Changes to a nanobody modelled against an Emiliania huxleyi WD40 protein

The target was the anaphase-promoting complex subunit 4 WD40 domain-containing protein from Emiliania huxleyi.

Target sequence, possibly a single domain: MSSLRAFSPDGQQLAEAAPDGRLQLWDTGSSTLRQELARSSHLALRSTCVAWHGKSAAAALVAVGTDGGAVLLWDAARGELAHELRGHTQAVLDVAFDGADTLYSSGADKQVCCWSVSSGSLVHTFKAGKAAVHRLCLAPDGLHAALGGSAIRL

Starting nanobody, numbered sequentially and not by an antibody scheme: QVQLVESGGGSVQPGGSLRLSCVVSGYTSGIELMGWFRQVPGKGLEWVSGILTGNGRTYYADSVKGRFTISQDNAKNTVYLQMNSLKPEDTAMYYCAARIYIPPLGGFSPYWGKGTQVTVSS

This is the structural model for those sequences.
């Protein structure tokens, strides 16, 4: 249950993936529900992971992995689905943003997909075991995990 | 569209050498860093070597120090990995990666190549 929550970069909102596949956005200061996002075609899918875009508070994006292999990229400011990212053939295990335009996803299909956030295009895949993609931040001496929230370390 | 294209992979006997190349093509405002990763099927991605393109500082994983050398040709947006004294455990798919600035997208982002296979066996 706790793995289906993510705070916005400024800490003012909490994204929570409900058991029925709805995405709930809560105001943390008032503890009130601000938005509930869903499409009927996605309500049969169980959410498996969620992440906020760490650099784009003004264009707040939330990525939700599903057990069907799709990653749903929501524009929280507009209340709309920005992209439905299809590349995994099994459940999505984890998602993480890296930099201005990159989203990684890992799946039970033993793939890591690299997506362009702006276009919704699959940029690259590479073979992986069960990878925790929230540890992926490209640096000159390797891949590093984000520490203490939304910051990317180099 | 920006692409990273690896080349130079192949099959070689233990003790042999290979030189990998990675060319960045497409429109870009700058490359912050480039590097090499490798992956054996069923195992995690392993960092191999990296270079800061601005000052040329190089970095190596302990498993390859003294055997592999990363270098760059800034005029060609190319990075190389010279691999000497190759061992069977160096067998893997080798991926090039770079952190590249694309102004319309508002910052640096990581980019990955498709990979080139290196096989070390007798």
């Amino acid at each position: 249950m706790s793995s289906l929550r993510a705070f916005s970069p400024d800490g003012q909102q909490l994204a929570e993936a409900a058991p029925d596949g709805r995405l709930q956005l809560w105001d943390t200061g008032s503890s009130t529900l601000r938005q509930e996002l869903a499409r009927s075609s996605h309500l049969a899918l169980r959410s498996t992971c969620v992440a906020w875009h760490g650099k784009s508070a003004a264009a707040a994006l939330v990525a939700v992995g599903t057990d069907g292999g799709a990653v749903l990229l929501w524009d929280a400011a507009r209340g709309e689905l920005a992209h439905e990212l299809r590349g995994h053939t099994q459940a999505v295990l984890d998602v993480a943003f890296d930099g201005a335009d990159t989203l990684y996803s890992s799946g039970a299909d033993k793939q890591v997909c690299c997506w362009s956030v702006s276009s919704g295009s699959l940029v690259h895949t590479f073979k992986a075991g069960k990878a925790a993609v929230h540890r992926l931040c490209l640096a000159p001496d390797g891949l590093h995990a984000a520490l203490g929230g939304s910051a990317i370390r180099l | 569209q920006v692409q990273l294209v690896e080349s130079g992979g192949g099959s070689v006997q233990p003790g042999g050498s290979l030189r990998l190349s990675c060319v960045v093509s497409g429109y870009t405002s700058g490359i912050e860093l480039m590097g090499w990763f490798r992956q054996v099927p069923g195992k995690g991605l392993e960092w191999v070597s990296g270079i800061l393109t601005g000052n040329g500082r190089t970095y190596y994983a302990d498993s390859v120090k003294g055997r592999f050398t990363i270098s760059q040709d800034n005029a060609k947006n190319t990075v190389y990995l010279q691999m000497n004294s190759l061992k069977p455990e160096d067998t893997a798919m080798y991926y090039c990666a770079a952190r590249i600035y694309i102004p319309p997208l508002g910052g640096f982002s990581p980019y990955w190549g498709k990979g080139t296979q290196v096989t070390v066996s007798s």

Every structure here was computed, and every verdict on binding is a prediction from those models, not a measurement.

The first step changed the nanobody's leucine 33 to alanine, in CDR1, and proline 110 to arginine, in CDR3. The variant ranked lower than the starting design, which remained the baseline. Neither molecule could be placed on the target with confidence, so contacts offered no explanation.

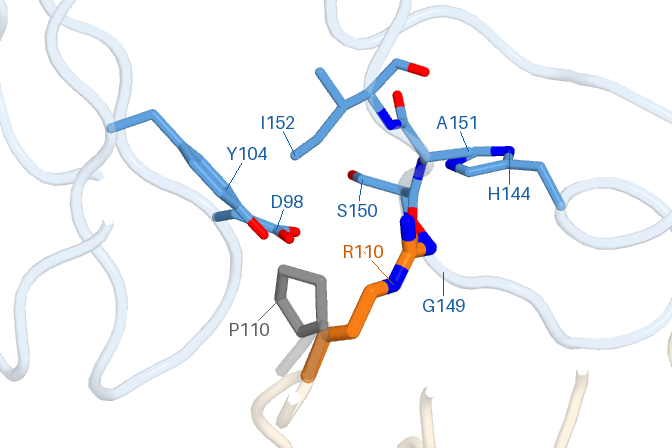
Proline 110 to arginine, with the old side chain gray, the new one orange, and target residues including Asp98, Tyr104 and His144 blue. In every panel, a dashed line is a polar contact in that particular model; some don't hold up in repeat predictions, and the text doesn't count them.

The second step changed leucine 33 to valine and, in CDR2, tyrosine 59 to arginine. Predicted affinity increased, and the pair became the baseline. A credible pose now emerged, with Val33 resting against the target's Leu143 and Arg59 forming a salt bridge to its Asp141. A nonpolar contact and a charge pair could each have helped, but their contributions were not separated.

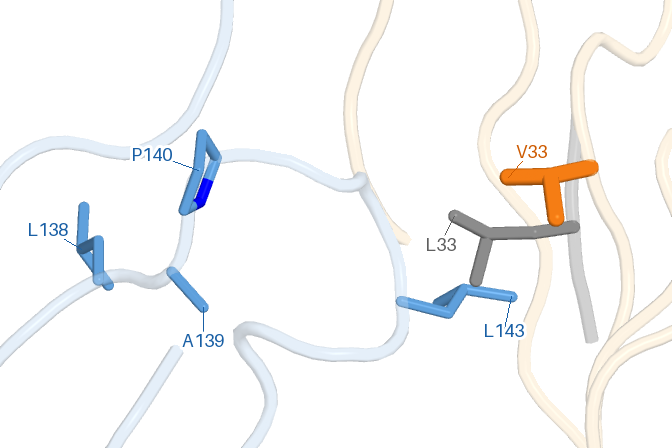
Leucine 33 to valine, beside target residues Leu138, Ala139, Pro140 and Leu143.

Next came isoleucine 102 to tyrosine, in CDR3, which scored above the baseline and was kept. Isoleucine had made no lasting contact, whereas tyrosine lay against the target's Asp101 and Ser118 and hydrogen-bonded to that serine. Its longer reach and hydroxyl group probably suited these polar loop residues. The nanobody's framework gained contacts too, Trp47 with the target's Leu147 and Tyr95 with its Phe126.

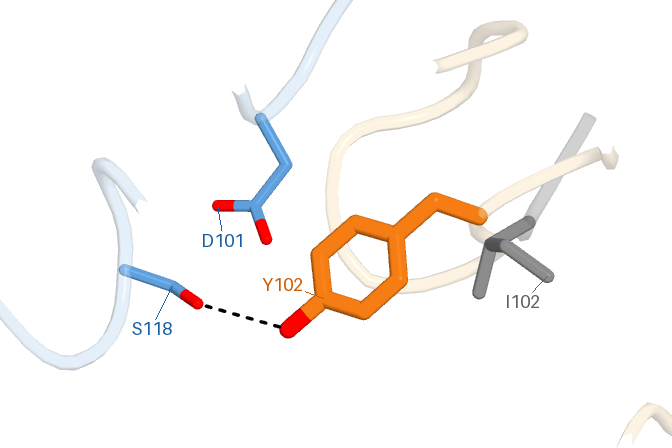
Isoleucine 102 to tyrosine, with target residues Asp101 and Ser118.

Changing glycine 107 to lysine, also in CDR3, was predicted to destabilize the complex severely, and the baseline stood. Glycine had only grazed the target's Ala100, yet with lysine no reliable pose was found. The loop may have needed a backbone shape that glycine adopts easily, or lacked room for a long side chain.

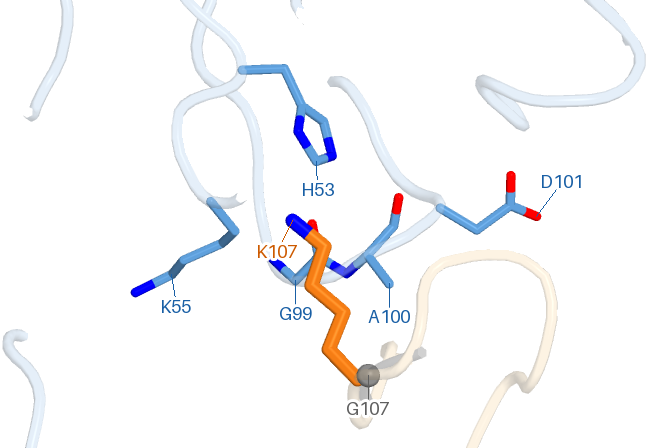
Glycine 107 to lysine, laid onto the earlier pose near target residues Lys55, Ala100 and Asp101.

The fifth step combined two CDR3 changes, arginine 99 to isoleucine and tyrosine 102 to phenylalanine. It ranked far lower and was dropped. In the baseline, Arg99 formed a salt bridge with the target's Asp98, and Tyr102 hydrogen-bonded to its Ser118. The variant had neither the charge nor the hydroxyl, and could not be positioned confidently. Either loss, or both, might have been responsible.

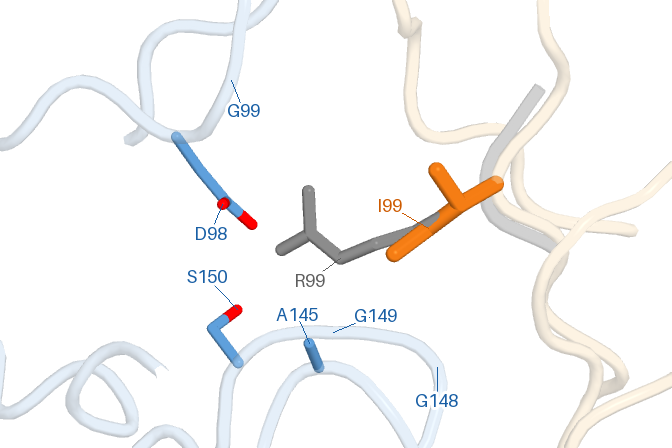
Arginine 99 to isoleucine, overlaid on the earlier pose with target residues including Asp98 and Gly99.

With serine 109 to asparagine, further along CDR3, the nanobody was predicted to bind better, and this became the baseline. Serine had hydrogen-bonded to the target's backbone at Ala100 and Asp101. Asparagine bonded to the backbone at Asp101 and Thr102, added a hydrogen bond to the Thr102 side chain, and stayed against Asp101. Its amide, both a donor and an acceptor, plausibly fitted this polar stretch. However, the pose also shifted, with the nanobody's Tyr102 trading its packing against Ser118 for Ala100, so the gain may not have been purely local.

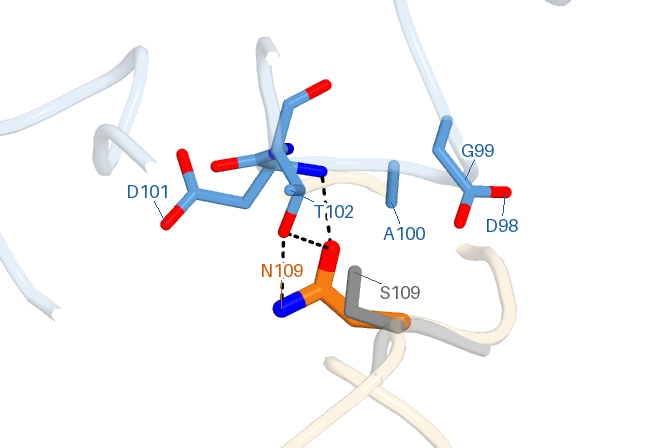
Serine 109 to asparagine, alongside the target stretch from Asp98 to Thr102.

The seventh step changed leucine 52 to valine, in CDR2, and leucine 105 to methionine, in CDR3. Together they were predicted to stabilize the complex, and both were carried forward. Position 52 had no persistent contact before or after, and Met105 leaned on the target's Ala100 and Asp101 just as leucine had. Flexible methionine might have fitted more comfortably, but the contacts did not explain the gain or show which change mattered.

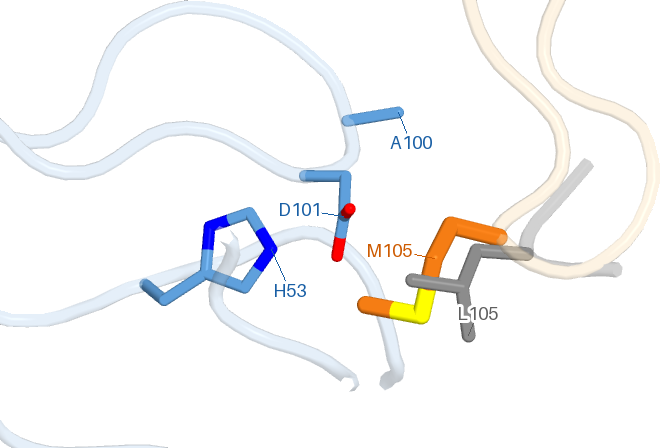
Leucine 105 to methionine, with target residues His53, Ala100 and Asp101.

Isoleucine 100 to valine, in CDR3, scored about level with the baseline and was not adopted. Although the pose moved, neither side chain engaged the target consistently. Trimming one carbon from a residue without a partner apparently mattered little.

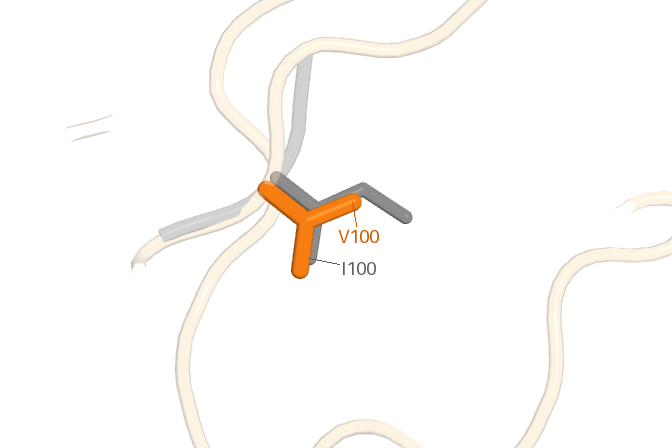
Isoleucine 100 to valine, with no target residue near enough to draw.

The ninth step changed glycine 106 to glutamate and glycine 107 to tyrosine. Predicted affinity decreased sharply, so both glycines stayed. They had made only glancing contact, Gly106 with the target's Lys55 and Gly107 with its Ala100. Glutamate might have been expected to pair with that lysine, but no dependable pose emerged. Two added side chains may have crowded or reshaped this part of CDR3.

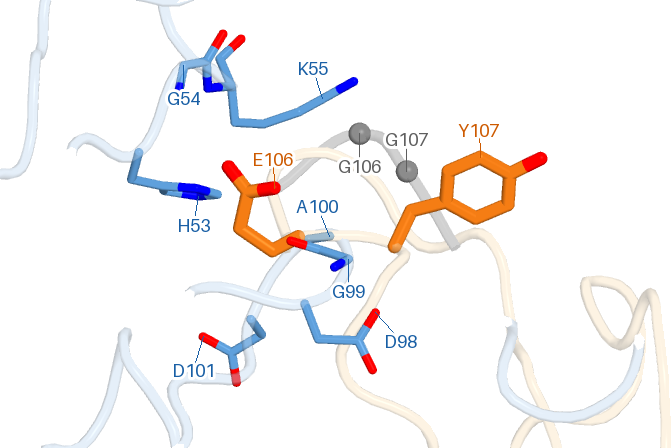
Glycine 106 to glutamate and glycine 107 to tyrosine, laid onto the earlier pose near target residues His53, Lys55 and Ala100.

Then came valine 33 to leucine with tyrosine 102 to isoleucine, restoring two starting residues. The variant scored far below the baseline and was discarded. By now Val33 had no regular contact with the target, while Tyr102 still met its Asp101 and hydrogen-bonded to its Ser118. The variant's placement was uncertain. Losing tyrosine was the more visible explanation, though an effect of leucine on the neighbouring loops could not be excluded.

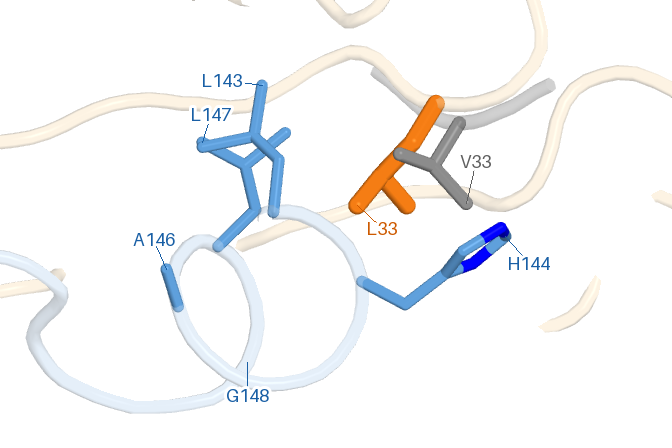
Valine 33 to leucine, with target residues including Leu143, His144 and Leu147.

In the eleventh step, glycine 106 to leucine was predicted to bind far worse, leaving the baseline unchanged. Glycine had merely brushed the target's Lys55, but the leucine variant had no convincing pose. Replacing this glycine alone was therefore enough, which suggested that its small size or backbone freedom mattered more than its contact.

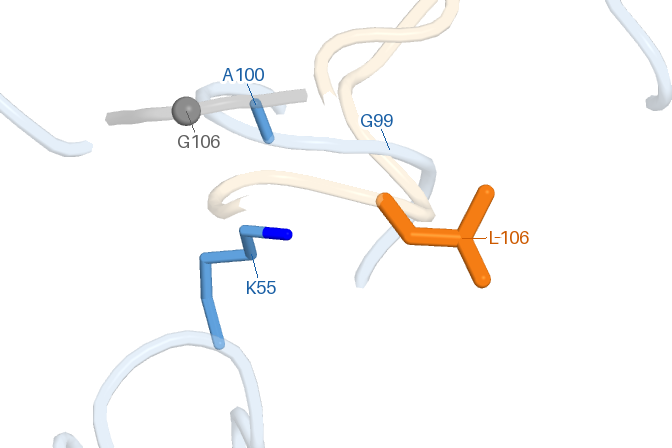
Glycine 106 to leucine, overlaid on the earlier pose beside target residues Lys55, Gly99 and Ala100.

Phenylalanine 108 to tyrosine, in CDR3, left predicted affinity essentially unchanged, and phenylalanine was retained. Both residues made the same hydrogen bond from their own backbone to that of the target's Ala100. Since this bond did not involve the ring, an extra hydroxyl presumably had little to add.

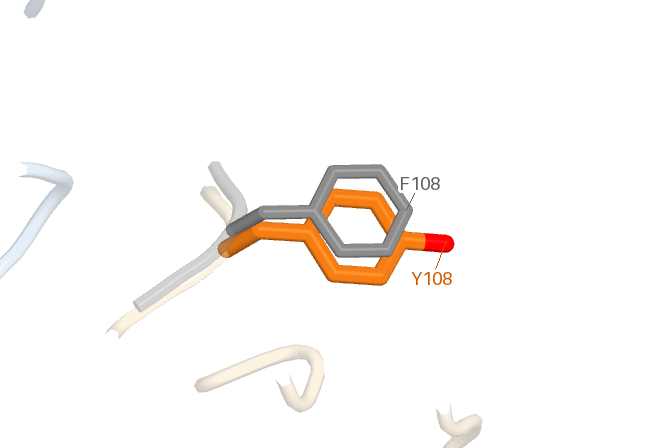
Phenylalanine 108 to tyrosine, with no target residue close enough to be shown.

The thirteenth step paired methionine 34 to phenylalanine, in CDR1, with proline 110 to tyrosine. It ranked far lower, and neither change was kept. Met34 had no stable target contact, whereas Pro110 sat against the target's Asp98 and Thr102. The variant could not be placed reliably. Phenylalanine may have disturbed the nanobody's own packing, or CDR3 may have missed its compact, rigid proline.

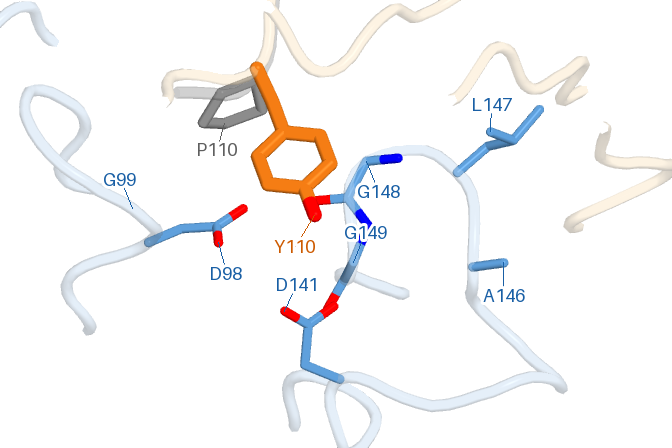
Proline 110 to tyrosine, laid onto the earlier pose with target residues including Asp98, Asp141 and Leu147.

Glycine 106 to arginine scored far below the baseline and was set aside. The light touch on the target's Lys55 again gave way to an uncertain pose. Repulsion between positive charges was conceivable, but neutral leucine had also fared badly, as had glutamate in a paired change. A need for glycine itself fitted all three results better.

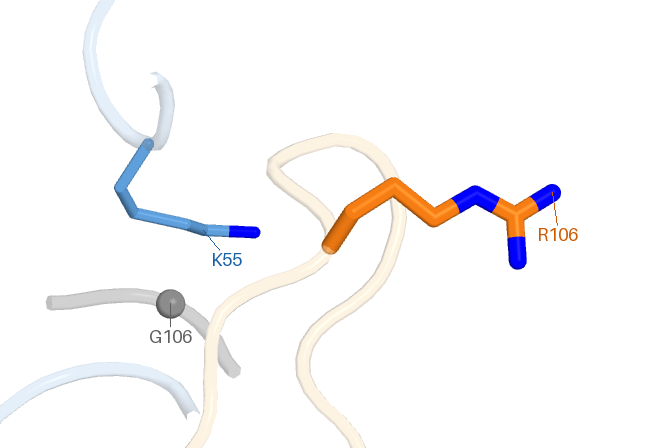
Glycine 106 to arginine, overlaid on the earlier pose beside the target's Lys55.

The fifteenth step changed asparagine 109 to serine and proline 110 to arginine. Predicted affinity decreased greatly, and the baseline held. Here serine kept all of asparagine's contacts. Arg110 formed a salt bridge with the target's Asp98, lay against Asp98 and Gly142, and hydrogen-bonded to the Gly142 backbone, while its own backbone bonded to Thr102. The nanobody's Arg99 also reached Gly142, and its Met105 reached the target's Ser118. These added contacts did not explain the drop. Losing proline's rigidity or its packing against Thr102 may have cost more, although the step also undid an earlier favorable change.

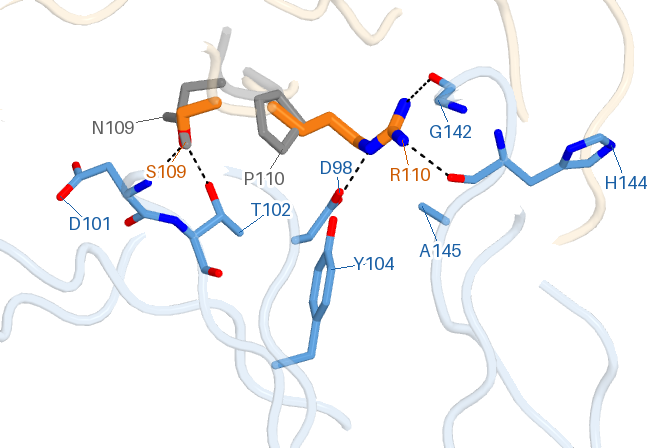
Asparagine 109 to serine and proline 110 to arginine, with target residues including Asp98, Thr102 and Gly142.

The best design overall was therefore the one from the seventh step, carrying Val33, Val52, Arg59, Tyr102, Met105 and Asn109. It ranked far higher than the start, and its interface was predicted with moderate confidence.

Final sequence: QVQLVESGGGSVQPGGSLRLSCVVSGYTSGIEVMGWFRQVPGKGLEWVSGIVTGNGRTRYADSVKGRFTISQDNAKNTVYLQMNSLKPEDTAMYYCAARIYYPPMGGFNPYWGKGTQVTVSS

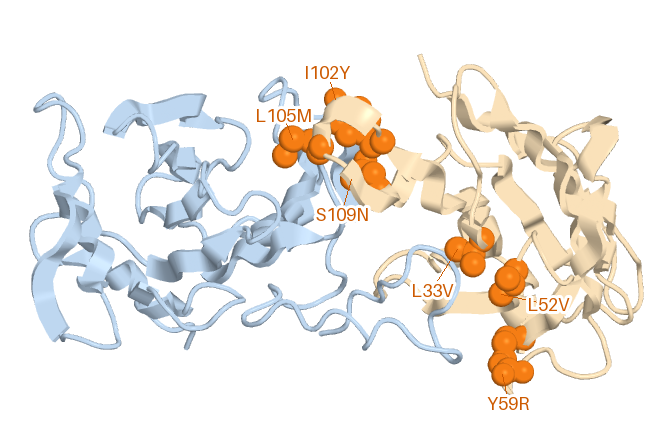
The whole final complex, with the target pale blue, the nanobody pale orange, and side chains that differ from the start as orange spheres.

For this target, the predictions favored a CDR3 fitted along the stretch from Asp98 to Thr102. On the nanobody, that meant a positive Arg99 opposite Asp98, a Tyr102 able to hydrogen-bond to Ser118, and a nonpolar Met105 against Ala100 and Asp101. It also meant an amide at 109 bonding to the target's backbone and Thr102, with a compact Pro110 beside it. Position 108 bonded through its backbone and accepted either aromatic residue tried.

The framework supplied much of the remaining modelled interface. The nanobody's Leu45, Tyr95 and Trp112 covered the target patch around His124 and Phe126, and its Trp47 met His144. Its Gln39, Gly42, Trp112 and Gly113 added hydrogen bonds, though no framework position was varied. In CDR2, Arg59 ended up against the target's Leu143, without its earlier salt bridge.

The predictions argued most clearly against large side chains in place of the nanobody's Gly106 and Gly107. They also disfavored replacing Arg99, Tyr102 or Pro110, although those replacements came only in pairs. Above all, they seemed to favor preserving the shape of CDR3 over simply adding contacts.